Client: The target is a ComF family protein from Eubacteriales: MGILEKGLEALFPSNIYCVSCGSIIDHTRDYALCDACMEKFHWLGRKTCEKCGKLLQEDHRHSLCYDCMRHDHQFDKGYTCVQYSLYERGVLMDYKYKGRSYIGRKLGDILCDRMALTNETFDLIVPVPLHRKKLVRRGYNQAEIMARQLASRWGVPCGSNVLERTRETRPMKGLGAFERYENLRDSFAVSRKNQYQLRGKRLLLVDDIYTTGSTMDACCVPLRQAGSARICCLTFACGANVPPKEQ

The starting minibinder is: MISFEEFIELFKKEMKEVGEDFGLDTSFLDEMTEEQFKEDYEIFKDAYEDYKEDGWEIDEAIYDFFLDLA

Structure prediction before any mutation:
């Protein structure tokens, strides 16, 4: 943060307004969220999938969500903060499409506090790379801003150039689950720009949303091939634990 | 470019399809206001030029646009 930005924060503190609804608050509010918005978020309870971290229904009778019961994901363990719904979607819309990149630092603080409930430690924080055209249009990688906040609070490097996308985006519509997996499988590689040793390292992959884990799996393959020891994934929001539909 | 009304119809269709494919609860569609749909529409219109350059059909683009937000 530059001197001008620090001066502006002294005059117009970034925590004066709720990052979600815009109501006036003071600096004592966690994550710059007013009390109402804090209550509206669908924060995950304690009953979560032991593999991916999705919220499990009260009557769910397995330690894994339906997806993780059927798929052997490439990451070691996943963590997430909220279940995706209309309210969380609105915050992500502001963050990803309305130029409100400052929201990413507050989401990063949420991610930090989520991981403080665990015994996990990491050598390197790795944001999932954004499609090049979306990066140009958006002006930032939303996963990177959150990852940098984690890195800053933990004193751990942020490896923004560790992963790269190797292929152009192709449509997912109309593909079956296997075809969607195949479409993503070779879309990521360890970047030639990477300056970090990955062998034996504990990595944390960061993204904003977790649904089926296909993107996280695709990122894990090259990281695992480079010799990383443990790969966890961390997202702000997750999809619901939905029973599989019949074919 | 499709009209706002056409966008709402296609967006709901594609959002439900993404929900089925990726296990997302899309019941919030019933709670979305016209203003929220209009915000999505304006953002999508701006983003669609990139999809169009890549040869995507509009339904494929809406599907991806929603998946990026979900």
């Amino acid at each position: 943060m530059g001197i001008l930005e620090k001066g502006l924060e002294a005059l117009f503190p970034s925590n004066i307004y709720c990052v979600s609804c815009g109501s006036i608050i003071d600096h004592t509010r966690d994550y710059a969220l007013c009390d109402a918005c804090m209550e509206k978020f669908h924060w995950l309870g304690r009953k979560t999938c032991e593999k991916c971290g999705k919220l499990l229904q009260e009557d769910h009778r397995h330690s894994l969500c339906y997806d993780c019961m059927r798929h052997d994901h490439q990451f070691d363990k996943g963590y997430t903060c909220v279940q995706y719904s209309l309210y969380e979607r609105g915050v992500l819309m502001d963050y990803k499409y309305k130029g409100r990149s400052y929201i990413g630092r507050k989401l990063g603080d949420i991610l930090c506090d989520r991981m403080a409930l665990t015994n996990e430690t990491f050598d390197l924080i790795v944001p999932v790379p954004l499609h090049r055209k979306k990066l140009v249009r958006r002006g930032y990688n939303q996963a990177e801003i959150m990852a940098r906040q984690l890195a800053s609070r933990w004193g751990v490097p942020c490896g923004s150039n560790v992963l790269e996308r190797t292929r152009e985006t192709r449509p997912m519509k109309g593909l079956g689950a296997f075809e969607r997996y195949e479409n993503l499988r070779d879309s990521f590689a360890v970047s030639r720009k990477n300056q970090y040793q990955l062998r034996g390292k504990r990595l944390l992959l960061v993204d904003d949303i977790y649904t089926t884990g296909s993107t996280m799996d695709a990122c894990c393959v090259p990281l695992r091939q480079a010799g990383s020891a443990r790969i966890c994934c961390l997202t702000f929001a997750c999809g619901a634990n939905v029973p599989p539909k019949e074919q | 470019m499709i009209s706002f009304e056409e966008f709402i119809e296609l967006f709901k269709k594609e959002m439900k399809e993404v929900g089925e494919d990726f296990g997302l609860d899309t019941s919030f569609l019933d709670e979305m206001t016209e203003e929220q749909f209009k915000e999505d529409y304006e953002i999508f219109k701006d983003a669609y030029e990139d999809y169009k350059e890549d040869g995507w059909e509009i339904d494929e683009a809406i599907y991806d646009f929603f998946l990026d937000l979900a």

Where does it sit?

Consultant: On a site rich in positive charge, including target Arg89, Lys134, Arg137, Lys173 and Arg180. Target Tyr84, Met93 and Tyr97 offer nonpolar surface. All structures and outcomes here come from computation, not measurement.

Client: The starting binder is our template. What about p.Phe22Tyr in helix 1, with p.Asp40Leu and p.Ile43Glu in helix 3?

Consultant: Predicted binding is weaker. Binder Tyr22 still lies against target Arg180 and Thr211, but leaves Thr212. Leu40 cannot keep the salt bridge to target Arg89, and Glu43 abandons target Met93 and Tyr97. Either helix 3 loss could plausibly matter.

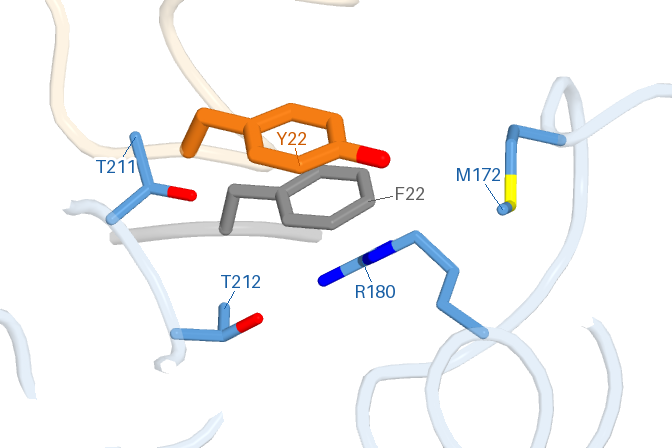
Binder p.Phe22Tyr near target Arg180, Thr211 and Thr212, with the old side chain gray, the new one orange and target residues blue. In every panel, a dashed line is a polar contact in that particular model; the discussion ignores those that don't recur across predictions.

Client: And p.Gln36Ser and p.Ile43Val in helix 3, with p.Tyr63Arg in helix 4?

Consultant: Predicted affinity is essentially unchanged. Binder Ser36 gives up only a glancing contact with target Leu86, while Val43, still nonpolar, holds target Met93 and Tyr97. Arg63 stays against target Lys173 and trades Met172 for Pro171, though it nears the like-charged Arg180.

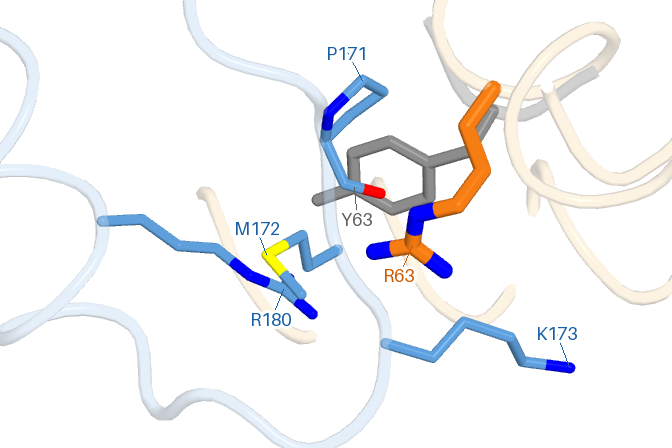
Binder p.Tyr63Arg with target Pro171, Met172, Lys173 and Arg180.

Client: What about p.Phe22Asn, with p.Tyr63Phe and p.Phe66Met in helix 4?

Consultant: These are predicted to diminish binding. The binder shifts: its Asn22 leaves target Arg180 and Thr211 for Phe178, and its Phe63 moves to target Arg180, Tyr181 and Leu184. Met66 has no lasting contact. Binder Glu14 loses its salt bridge to target Lys173, so the cost may lie in the whole rearrangement.

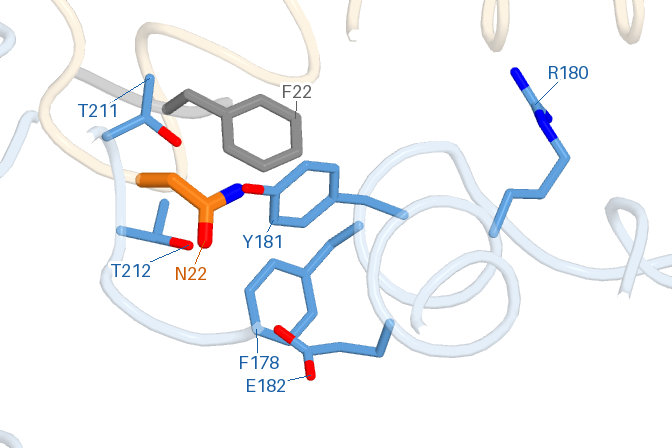
Binder p.Phe22Asn with target Phe178, Arg180, Thr211 and Thr212.

Client: How about p.Leu24Phe and p.Ala70Ile in loops, with p.Glu39Ile in helix 3?

Consultant: The predicted effect is neutral. The larger binder Phe24 adds target Tyr84 and Gly239 to its Thr211 contact, and Ile70 reaches Thr211 as well as Tyr84. Ile39 forfeits the salt bridge to target Lys98, perhaps offsetting that packing.

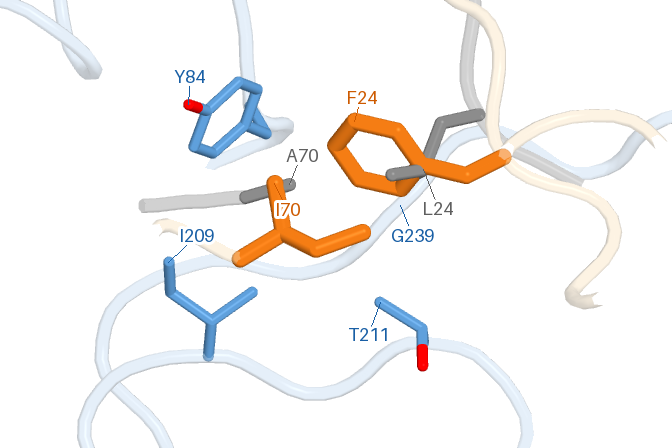
Binder p.Leu24Phe and p.Ala70Ile with target Tyr84, Thr211 and Gly239.

Client: And p.Glu14Leu in helix 1, p.Gly23Ala in the following loop and p.Phe28Lys in helix 2?

Consultant: Predicted binding is about the same. Binder Leu14 drops the salt bridge to target Lys173, and Lys28 loses the ring's packing against target Tyr84, Leu86 and Arg89. Possibly compensating, Ala23 nestles against target Ala240 and Val242, with a backbone hydrogen bond to Ala240.

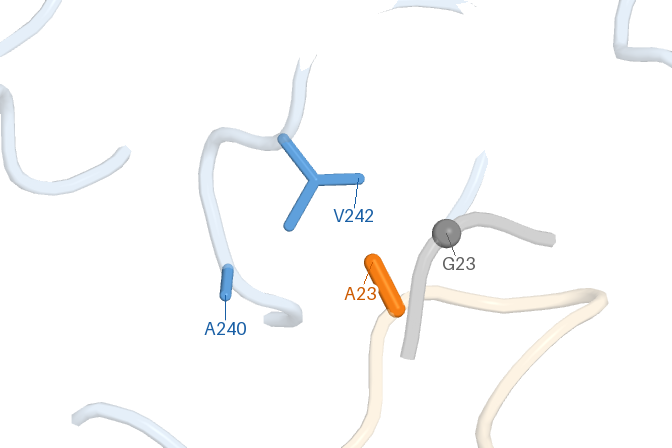
Binder p.Gly23Ala with target Ala240 and Val242.

Client: What does p.Asp46Tyr in helix 3 do?

Consultant: It leaves predicted affinity level. Binder residue 46 keeps its backbone hydrogen bond with target Arg137, and ring packing replaces the salt bridge, apparently an even trade.

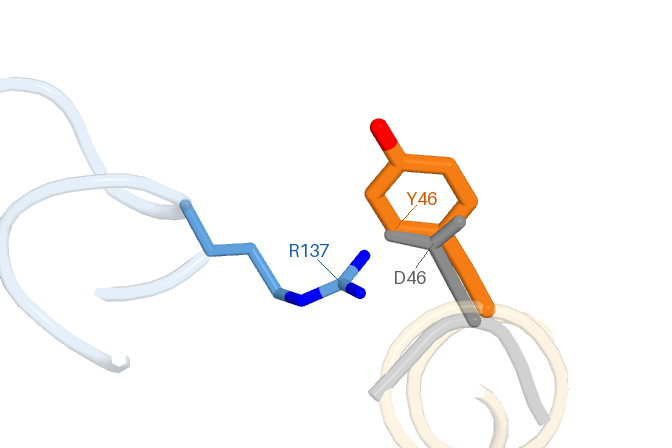
Binder p.Asp46Tyr with target Arg137.

Client: And p.Phe66Leu?

Consultant: Predicted binding is stronger, so this becomes the template. Binder Phe66 only grazes target Tyr84, and Leu66 only grazes Arg89, which explains little. Binder Glu39 now rests against target Lys98, and Asp40 against Met93, so the smaller side chain may let helix 3 settle differently.

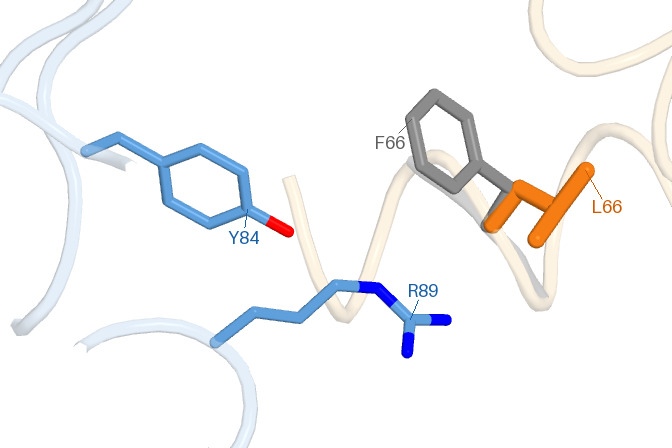
Binder p.Phe66Leu with target Tyr84 and Arg89.

Client: What about p.Leu69Asp in helix 4?

Consultant: The design ties with the template by the score. Binder residue 69 keeps target Met93, loses Tyr97, and switches its backbone hydrogen bond from Tyr84 to Lys96. The site's positive charge may make an acid tolerable here.

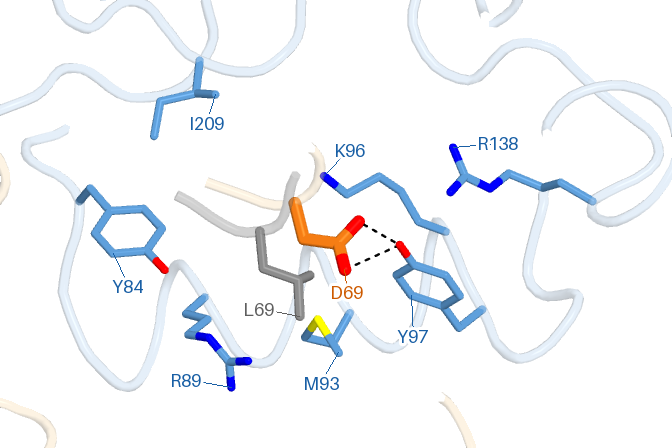
Binder p.Leu69Asp with target Tyr84, Met93, Lys96 and Tyr97.

Client: And p.Asp64Asn in the same helix?

Consultant: Predicted affinity decreases. Binder Asp64 forms a salt bridge with target Lys134, which the neutral Asn64 scarcely reaches. The two side chains are similar in size, so the charge probably matters.

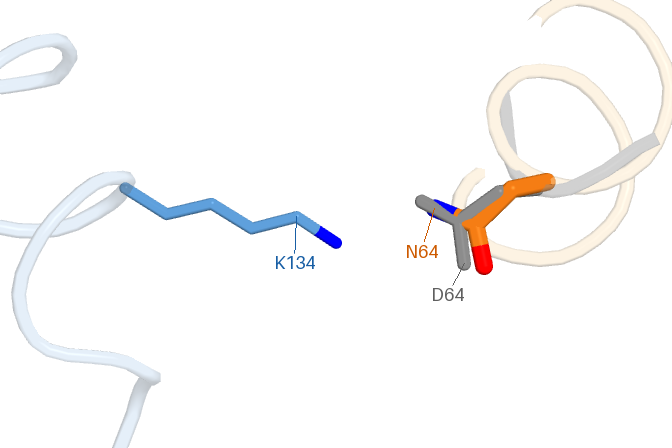
Binder p.Asp64Asn with target Lys134.

Client: How about p.Glu31Lys in helix 2, p.Glu53Leu in helix 3 and p.Tyr63Leu?

Consultant: Predicted binding is much weaker. Binder positions 31 and 53 have only marginal contacts to begin with. Leu63 leaves target Met172 and Lys173 for Arg180 and Leu184, while binder Glu14 and Glu17 lose their salt bridges to Lys173. That disruption may contribute, as may removing acids near a basic surface.

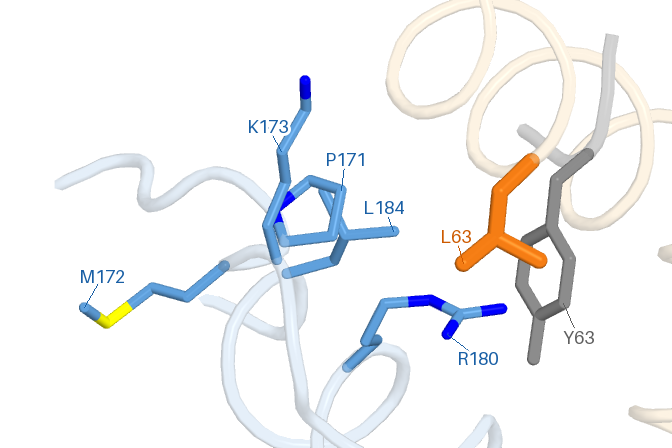
Binder p.Tyr63Leu with target Met172, Lys173, Arg180 and Leu184.

Client: And p.Asp40Val and p.Asp54Tyr in helix 3, with p.Tyr63Phe?

Consultant: The predicted effect is strongly negative. Binder Val40 and Tyr54 retain packing but lose salt bridges to target Arg89 and Lys133, respectively. Phe63 moves to target Pro171, Ala177 and Arg180, and binder Glu14 and Glu17 switch from Lys173 to Arg180. Each design with a purely nonpolar residue 63 loosens the hold on Lys173, though none isolates that mutation.

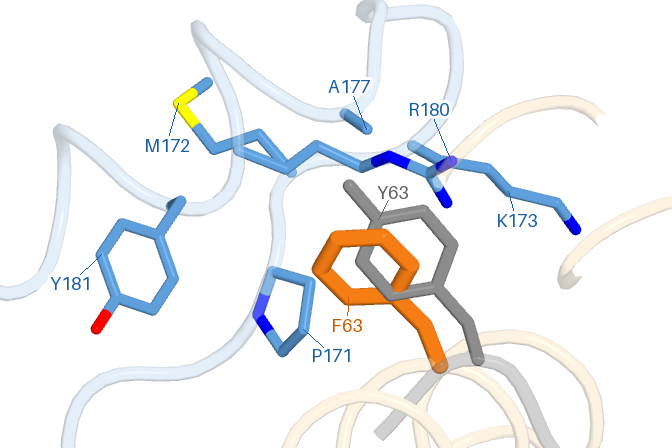
Binder p.Tyr63Phe with target Pro171, Lys173, Ala177 and Arg180.

Client: What does p.Gln36Lys do?

Consultant: It has no clear effect on predicted binding. Binder Gln36 just brushes target Leu86, and Lys36 finds no stable partner, suggesting a peripheral position.

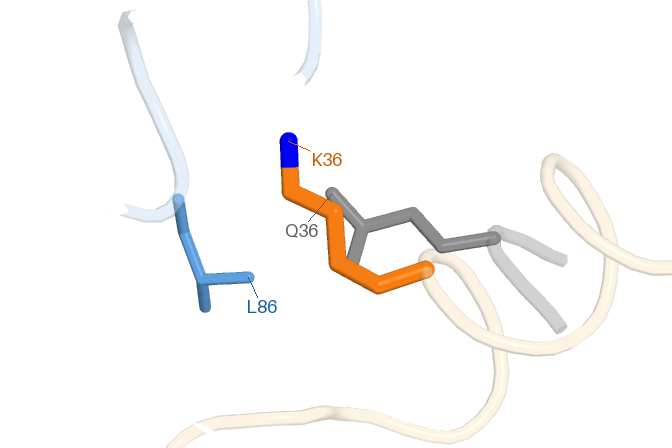
Binder p.Gln36Lys with target Leu86.

Client: What about p.Phe11Val and p.Glu14Trp in helix 1, with p.Tyr63Arg?

Consultant: This design is far inferior by the score. Binder Trp14 lies against target Lys173 without the salt bridge, and Glu17 loses its bridge too. Arg63 contacts target Pro171 and Lys173 and hydrogen-bonds to Met172's backbone. Val11 loses a faint contact with target Arg89. Both Arg63 and an uncharged residue 14 appear in neutral designs, so the cause may be their combination, the bulky tryptophan, or poorer internal packing around Val11.

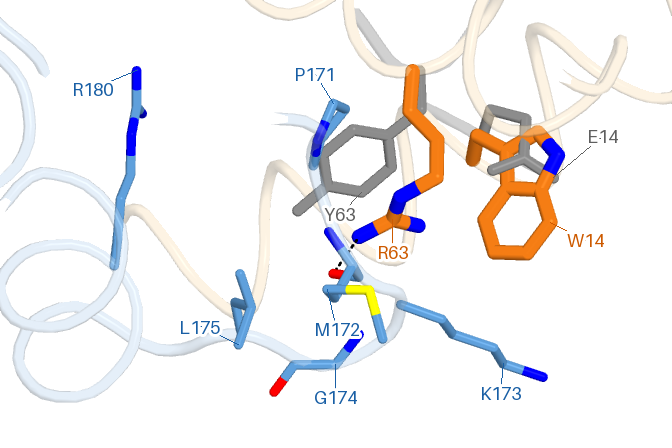
Binder p.Tyr63Arg and p.Glu14Trp with target Pro171, Met172 and Lys173.

Client: And p.Phe22Tyr, with p.Asp40Asn and p.Ala47Val in helix 3?

Consultant: Together they are predicted to boost binding, giving a new template. Binder Tyr22 preserves the contacts with target Arg180 and Thr212. Asn40 swaps the salt bridge to target Arg89 for a hydrogen bond, which leucine and valine side chains cannot offer. Val47 packs against target Tyr97 and Arg137, where alanine hardly reaches. That filling is a plausible gain, but no mutation can take sole credit.

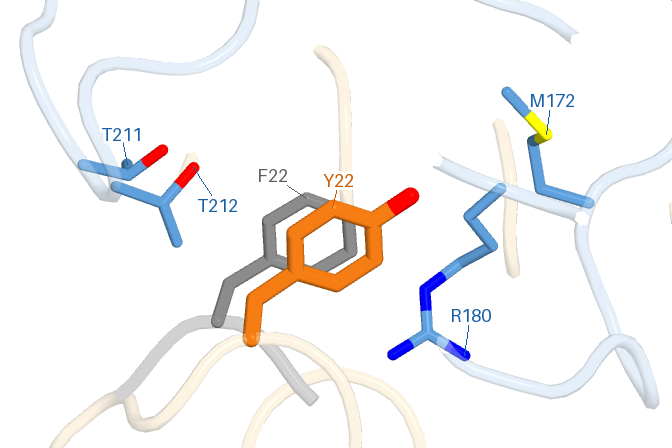
Binder p.Phe22Tyr with target Arg180, Thr211 and Thr212.

Client: How about p.Met15Gln in helix 1, with p.Thr26Ser and p.Trp56Asp in loops?

Consultant: Predicted affinity increases, and all three join the template. Binder Gln15 just skims target Arg89, and residue 26 has no persistent contact before or after. Asp56 replaces tryptophan's packing against target Thr169, Arg170 and Pro171 with a salt bridge to Arg170, while binder Asp59 gains one to Lys173. Closer charge matching may explain the result, though the mutations act together.

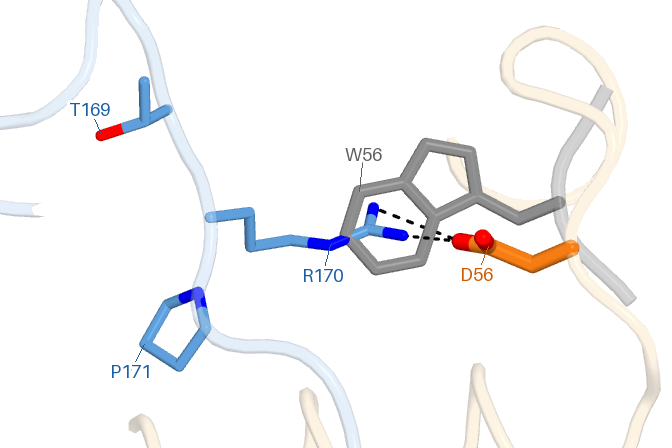
Binder p.Trp56Asp with target Thr169, Arg170 and Pro171.

Client: Which design is best overall?

Consultant: That last one, with far stronger predicted binding than the start. It carries p.Met15Gln, p.Phe22Tyr, p.Thr26Ser, p.Asp40Asn, p.Ala47Val, p.Trp56Asp and p.Phe66Leu: MISFEEFIELFKKEQKEVGEDYGLDSSFLDEMTEEQFKENYEIFKDVYEDYKEDGDEIDEAIYDFLLDLA

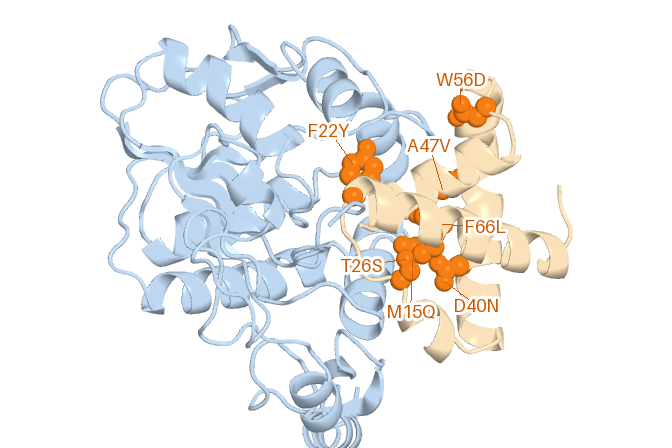
The final complex, with the target pale blue, the binder pale orange and side chains that differ from the start as orange spheres.

Client: So what does this target want?

Consultant: The predictions favor acids facing its lysines and arginines, around a nonpolar patch. The clearest case is binder Asp64, paired with target Lys134. Binder Glu14, Glu17 and Asp59 meet target Lys173; Asp21 meets Arg180; Asp54 and Asp56 meet Arg170; and Asp68 meets Lys134 and Arg138.

They also favor modest nonpolar side chains at binder positions 43 and 47 against target Tyr97, leucine at 66, an aromatic at 22 against target Arg180, and a polar partner for target Arg89 at 40. Positions 36, 46 and 69 tolerate the changes tried.

Avoid neutralizing binder Asp64. On less certain evidence from combined mutations, also avoid an acid at 43, purely nonpolar residues at 40 or 63, and changes that pull helix 1 away from target Lys173.